Q: The target is the Activator of Hsp90 ATPase homologue 1/2-like C-terminal domain-containing protein from Stappiaceae.

Target sequence: MTLERSCAVPADRVWETLIRPVFWWGDDVVLEPFEGGRFHEPWRDRGGQHHTRGRVVKIDPPRLLQLSWKDDGWSFETDVAVRLLENGNGCRIVLTHRGWNGAPESDRARLVTAHLGGWKHHLGSLASCAETRHLNETGSG

Starting minibinder: SRARRVAALALAKEGLNIEDYGDDVKAYYNPEYGLYVVLLPNGSFYVVEYDEDDDDVTVYYADDL

In silico complex, binder last:
Amino acid sequence: MTLERSCAVPADRVWETLIRPVFWWGDDVVLEPFEGGRFHEPWRDRGGQHHTRGRVVKIDPPRLLQLSWKDDGWSFETDVAVRLLENGNGCRIVLTHRGWNGAPESDRARLVTAHLGGWKHHLGSLASCAETRHLNETGSG
Amino acid sequence: SRARRVAALALAKEGLNIEDYGDDVKAYYNPEYGLYVVLLPNGSFYVVEYDEDDDDVTVYYADDL
């Protein structure tokens, strides 16, 4: 699964927001931005409290953040990679989420659809947040 | 149906013709996320965003099937 989002600010500015999920994802999301660092997202649905956990598999600032990705109760693990590509004075955010062949066949379409919907929202929040923070840091408006 | 029309548009974006699959392709709408799912007989699938105003689609492929 691959999603892309354009952002009107340079990759290094998007990167500074990306590695601080408190600003765009949630204040209870943990990301330790170094190889072997921890990723943890608590979340809720009608069935109660859940957790997604992972590790930083590879990190190359400001270009690549790659995480392992596993919800509680999964018998399988997936891989999320966020790439920031320079595009003029802005940036193209490219997210891939792979490893769905490890999921039970009956769940794959449902799980991919849910994560696509969630990632579309989060990439919008990341881009908007990075643009807002960039304007504030320039001070001139 | 709308779902089948969306599947035809999505398959065309991928260089495929829905009529080559007949009834073996399945398509449905997921209202929770506002997305369509197109299932192929080999277990491959696409997740599809439909733009009603433009009658056009964005296709998201699960690249590790």

A: All structures and binding effects discussed here are computed predictions, not measurements.

Q: What do the binder swaps N30H, V47E and Y60L do in the first trial?

A: Predicted affinity is far lower. In the starting binder's strands, N30 rests on target T113, V47 on T113 and L116, and Y60 on L3 and L116, with a hydrogen bond to K120. The variant has no reliable placement on the target, so its contacts are unknown. Burying glutamate's charge against the target helix is a plausible cost, though any of the swaps could contribute.

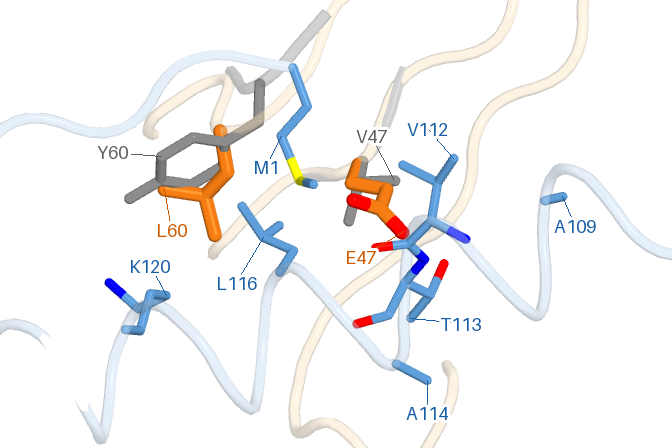
V47E and Y60L overlaid on the earlier pose near target T113, L116 and K120, with old side chains gray, new ones orange and target residues blue. Each close-up shows one of several predicted models, with close polar atoms joined by dashes; the discussion ignores those that don't recur across predictions.

Q: How does the starting design fare with Y33I and V37Y?

A: Its predicted affinity is much lower. Binder loop residue Y33 covers target T113, A114 and G117, while V37 only grazes A109 and T113. The new arrangement is uncertain. Glycine leaves a shallow spot on a helix, which may suit a flat ring better than branched isoleucine, and tyrosine at 37 may crowd the interface.

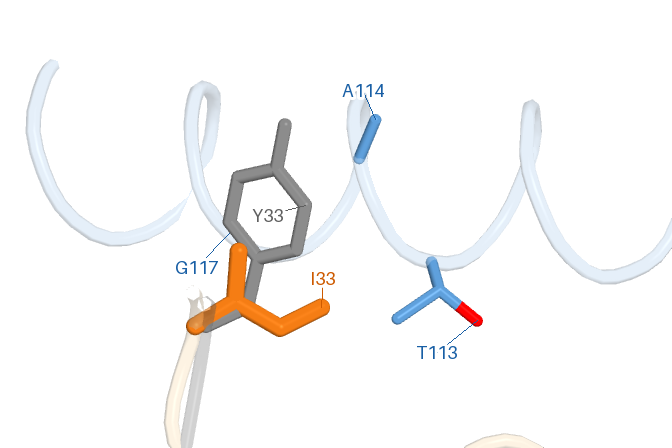
Y33I overlaid on the earlier pose, with target T113, A114 and G117.

Q: What about Y60W with D64Y?

A: Predicted affinity is lower than the start's. Tryptophan is bulkier than binder Y60 and lacks its hydroxyl, the likely hydrogen-bond partner of target K120. Binder D64 only brushes target R98 beforehand. With no dependable model of the new complex, neither swap can be singled out.

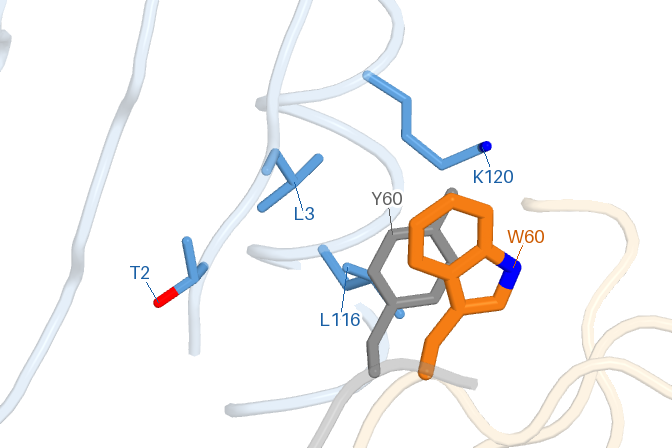
Y60W with target T2, L3, L116 and K120.

Q: And Y33N with D63E?

A: This pair also lowers predicted affinity. Binder D63 has no lasting target contact in the starting design, so suspicion falls on Y33N: a small polar amide would probably cover target T113, A114 and G117 less well than a ring. The variant's own contacts are unresolved.

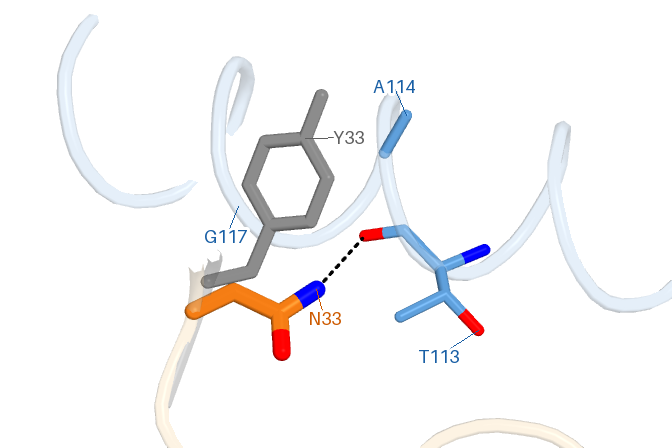
Y33N beside target T113, A114 and G117.

Q: What comes of E49R and L65E?

A: The variant has lower predicted affinity. Binder E49 forms a salt bridge with target K120, and arginine would turn that attraction into repulsion. Binder L65 only skims target N101 and R108. The charge reversal is a reasonable suspect, but there is no trustworthy pose to check it against.

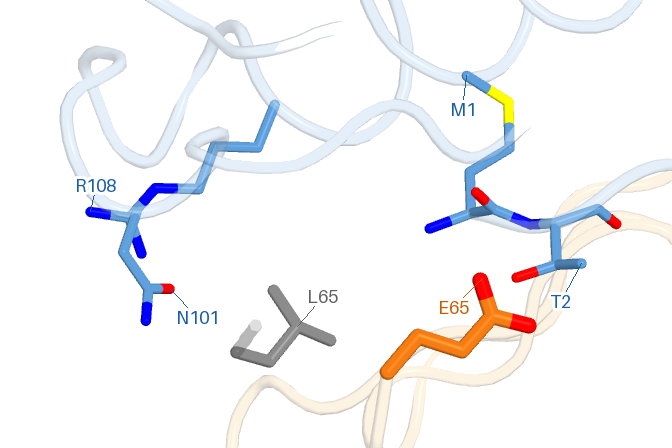
L65E overlaid on the earlier pose, with target M1, T2, N101 and R108.

Q: How do Y33L and L65F compare with the start?

A: They give far lower predicted affinity, and the binder's position becomes uncertain. Leucine keeps position 33 hydrophobic, which suggests that greasiness alone may not satisfy target T113, A114 and G117. A bulkier residue at the binder's lightly engaged tip could also matter.

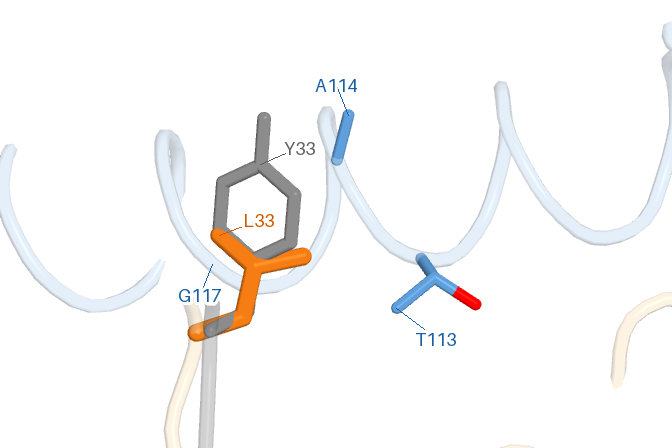
Y33L beside target T113, A114 and G117.

Q: What happens with D24N and E49D?

A: Predicted affinity is about unchanged, so the start remains the current lead. Binder position 24 makes no persistent contact in either form. Aspartate keeps the negative charge at 49 but is shorter, and the salt bridge to target K120 fades to a glancing touch. That bridge therefore seems dispensable, at least while the residue stays acidic.

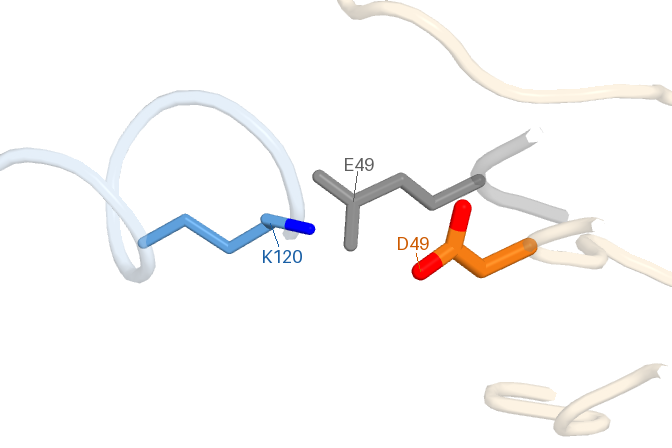
E49D with target K120.

Q: What about P31E, N42D and Y61L together?

A: Predicted affinity is higher, and this design becomes the current lead. Binder Y61 hardly reaches target M1, whereas L61 forms a backbone-to-backbone hydrogen bond with it. Leucine may help indirectly, by letting the main chain settle there. Binder positions 31 and 42 have no stable target contact before or after, but their share of the gain cannot be separated out.

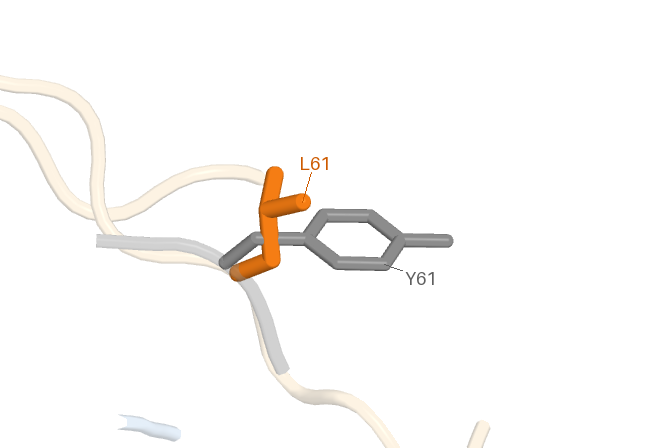
Y61L, with no target residue near enough to be drawn.

Q: On that lead, what do Y33F, L35K and F45M do?

A: They leave predicted affinity far lower, with no clear binding pose. In the lead, binder L35 lies against target T113 and L116, and F45 against R108, A109 and V112. Lysine would bring charge into a largely nonpolar patch, methionine gives up a rigid ring, and F33 loses tyrosine's hydroxyl. Each could cost something.

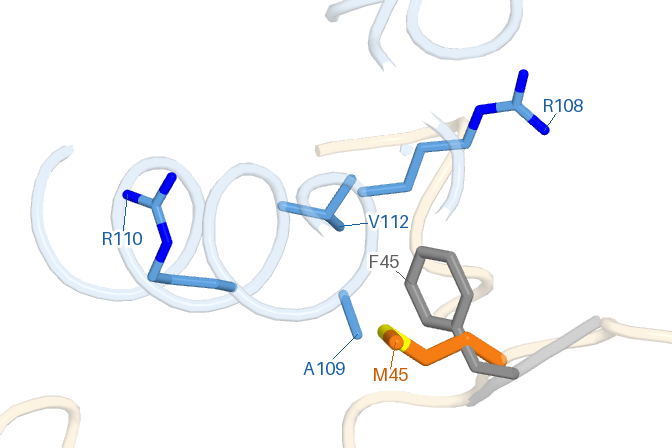
F45M overlaid on the earlier pose, with target R108, A109, R110 and V112.

Q: How does the trial of L16K and L39V turn out?

A: Predicted affinity is far higher, and both swaps join the current lead. Binder position 16 has no regular target contact either way, and shortening L39 removes a faint touch on target A109. Elsewhere, binder A62 now packs against target W100. The smaller valine might let the binder seat differently, but the contacts do not really explain so large a gain or show which swap supplies it.

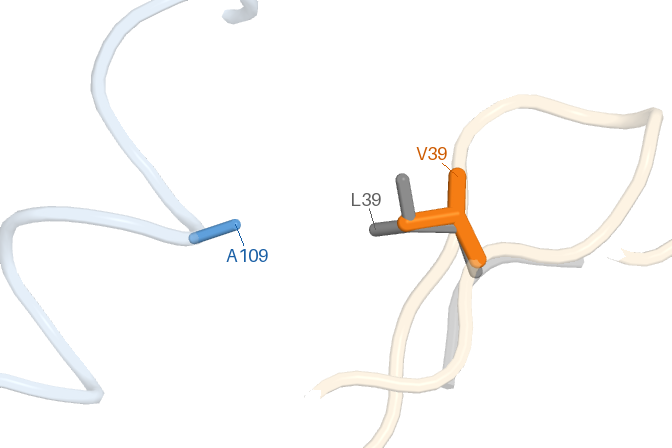
L39V with target A109.

Q: What follows from adding F45W and V47T?

A: Predicted affinity drops far below the current lead's, and the new contacts cannot be assigned. Tryptophan may be too large for the place binder F45 occupies against target R108, A109 and V112. Threonine resembles valine in shape, but would put a hydroxyl where V47 offers a methyl to target T113 and L116.

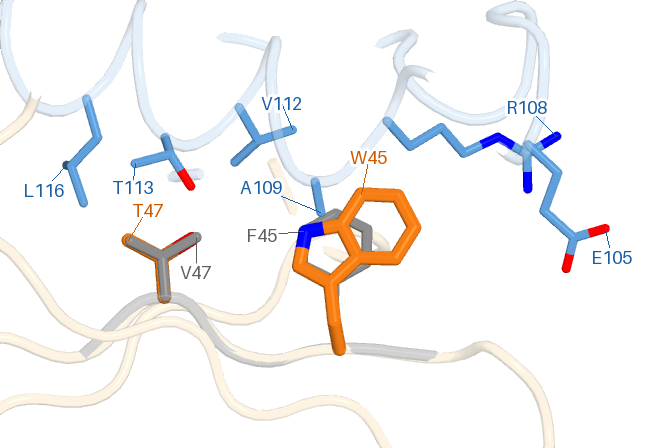
F45W and V47T overlaid on the earlier pose, near target R108, A109, V112, T113 and L116.

Q: And F45L, E49R and A62S?

A: Much lower predicted affinity results, without a reliable pose. The swaps remove the ring lying on the target helix, reverse the charge facing target K120, and add polarity where binder A62 meets target W100. A62 also bonds to the backbone of target M1, which serine could do in principle. The effects cannot be disentangled.

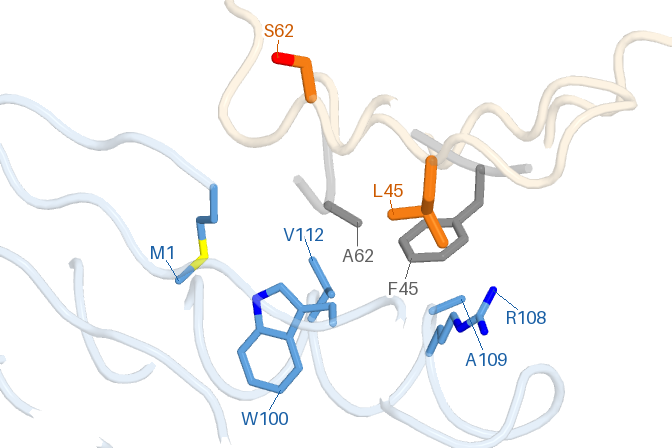
F45L and A62S with target M1, W100, R108, A109 and V112.

Q: What does pairing Y33N with Y60I do?

A: It makes predicted affinity far lower. In the current lead, binder Y33 still covers the patch around target G117, and Y60 leans on target L116. The variant's placement is unsettled, but losing both rings probably strips away much of the packing along this helix.

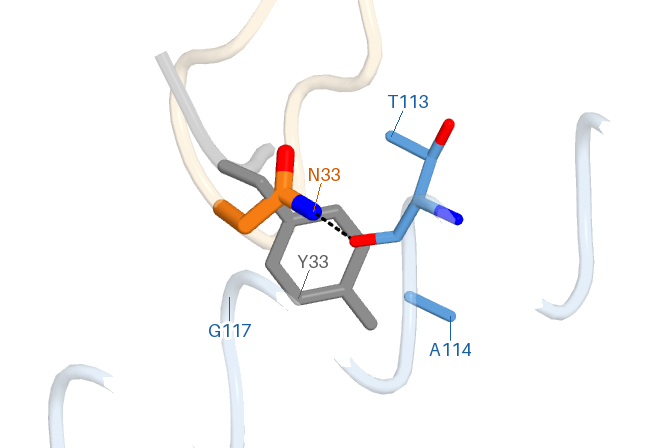
Y33N with target T113, A114 and G117.

Q: How about V47W with D63L?

A: Predicted affinity is again far lower. Binder D63, uninvolved at the start, now hydrogen-bonds to the backbone of target G99, W100 and N101 and nestles against G99 and W100. A carboxylate suits backbone NH groups, whereas leucine's side chain cannot bond to them. Tryptophan may also overfill V47's space at target T113 and L116. No dependable structure distinguishes these explanations.

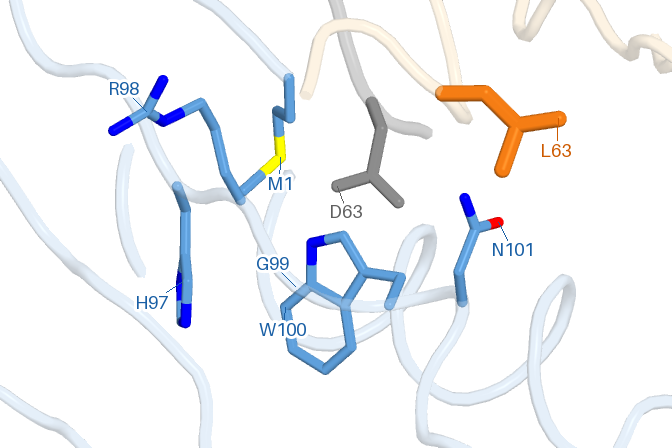
D63L near target G99, W100 and N101.

Q: What is the result of V47L and D64M?

A: The design comes out far lower in predicted affinity. Binder L47 keeps target T113 and L116 and adds V112. Binder D64 packs on target M1 and hydrogen-bonds to T2, but M64 instead lies against W100, N101 and R108, bonding backbone to backbone with W100 and N101.

Binder D63 shifts to target M1 and loses its bond to G99. Binder Y60 gains target L3, while L35 loses T113 and A62 loses W100. The binder's tail appears to rearrange, and the new contacts apparently fail to repay those lost.

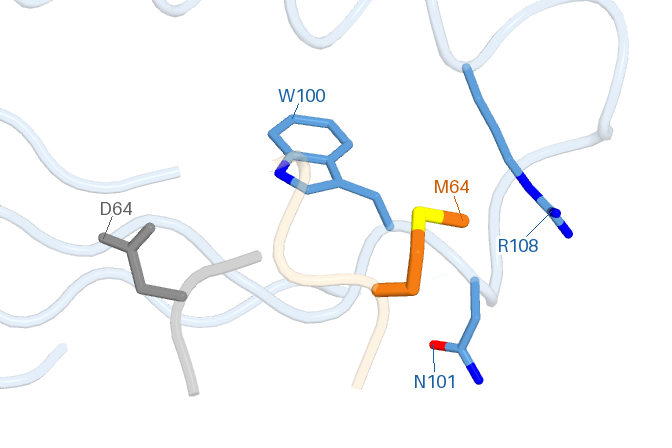
D64M with target W100, N101 and R108, the old binder overlaid on the new pose.

Q: What do F45L, E49F and D63E give?

A: They give much lower predicted affinity and an undetermined pose. The binder loses its ring at 45 and the charge that pairs with target K120. Glutamate preserves the charge at 63, but its extra carbon may spoil the fit to the backbone of target G99, W100 and N101.

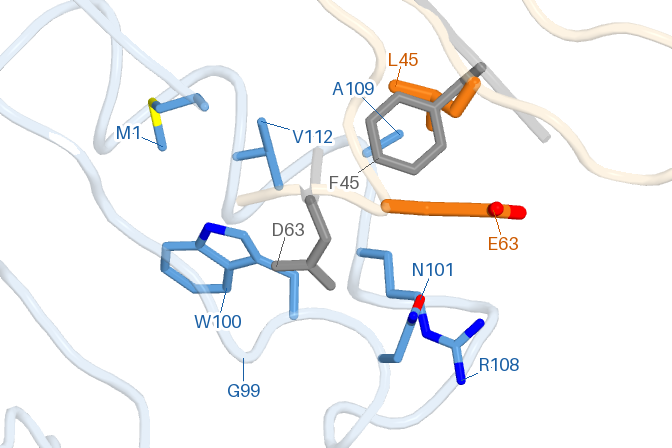
D63E and F45L overlaid on the earlier pose, near target G99, W100, N101, R108, A109 and V112.

Q: And Y33E, E49L and L61Y?

A: Here too predicted affinity is far lower. Y33E puts a charge where a ring covers target A114 and G117, and E49L removes the acid facing K120. L61Y restores the starting tyrosine, possibly disturbing the backbone bond to target M1. These are inferences from the lead, since the variant cannot be placed with confidence.

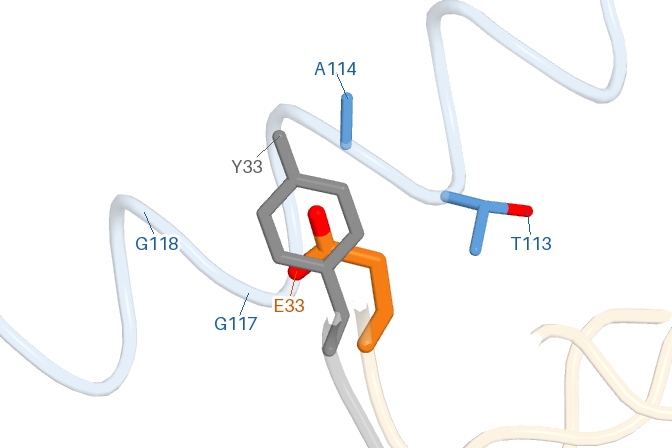
Y33E with target T113, A114, G117 and G118.

Q: What happens with A62S and D63S?

A: Predicted affinity falls a long way. Neither serine holds on to the target, whereas A62 engages target M1 and W100, and D63 the stretch from G99 to N101. Binder L61 also loses its bond to target M1, and D64 a bond to T2. New backbone bonds join binder D64 to target M1 and binder L65 to target G99, and Y60 gains target L3. Alanine and aspartate together seem to hold the tail in a more favorable position.

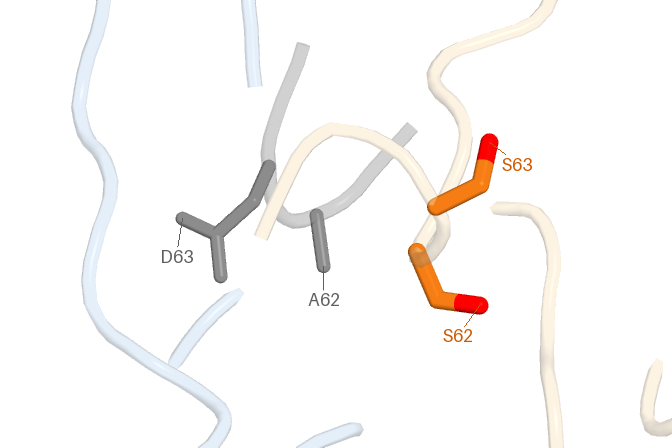
A62S and D63S, the old binder overlaid on the new pose, with no target residue near enough to be drawn.

Q: Which design is best overall?

A: The one carrying L16K, P31E, L39V, N42D and Y61L. Its predicted affinity is far higher than the start's, and its interface is modelled with confidence.

Final sequence: SRARRVAALALAKEGKNIEDYGDDVKAYYNEEYGLYVVVLPDGSFYVVEYDEDDDDVTVYLADDL

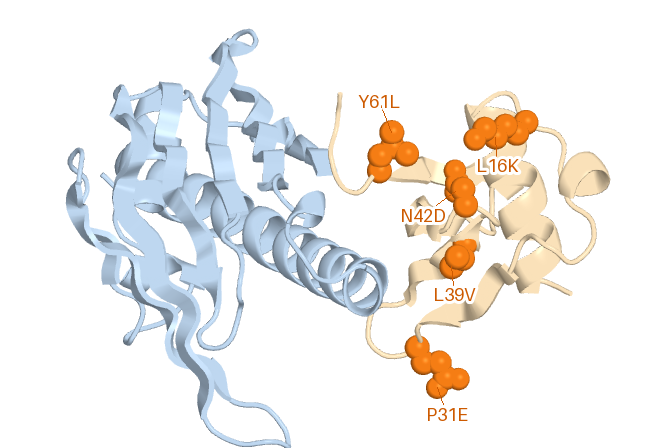
The whole final complex, with the target pale blue, the binder pale orange and side chains that differ from the start as orange spheres.

Q: What does this target want from a binder?

A: The predictions favor a mostly nonpolar face against the target helix from R108 to G117: rings at binder Y33, F45 and Y60, aliphatic side chains at L35, V37 and V47, and N30 beside target T113. Opposite target K120, either acid seems acceptable at 49.

They also favor a tail fitted to target M1, T2 and G99 to N101, with backbone bonds from binder L61 and A62, alanine against target W100, and hydrogen-bonding aspartates at 63 and 64. Swaps with little direct contact can matter too, as L16K with L39V shows.

They disfavor replacing those rings, adding charge or bulk to the packed face, placing arginine opposite target K120, and trading away the tail's aspartates. Because every trial combines swaps, each single-position preference remains an inference.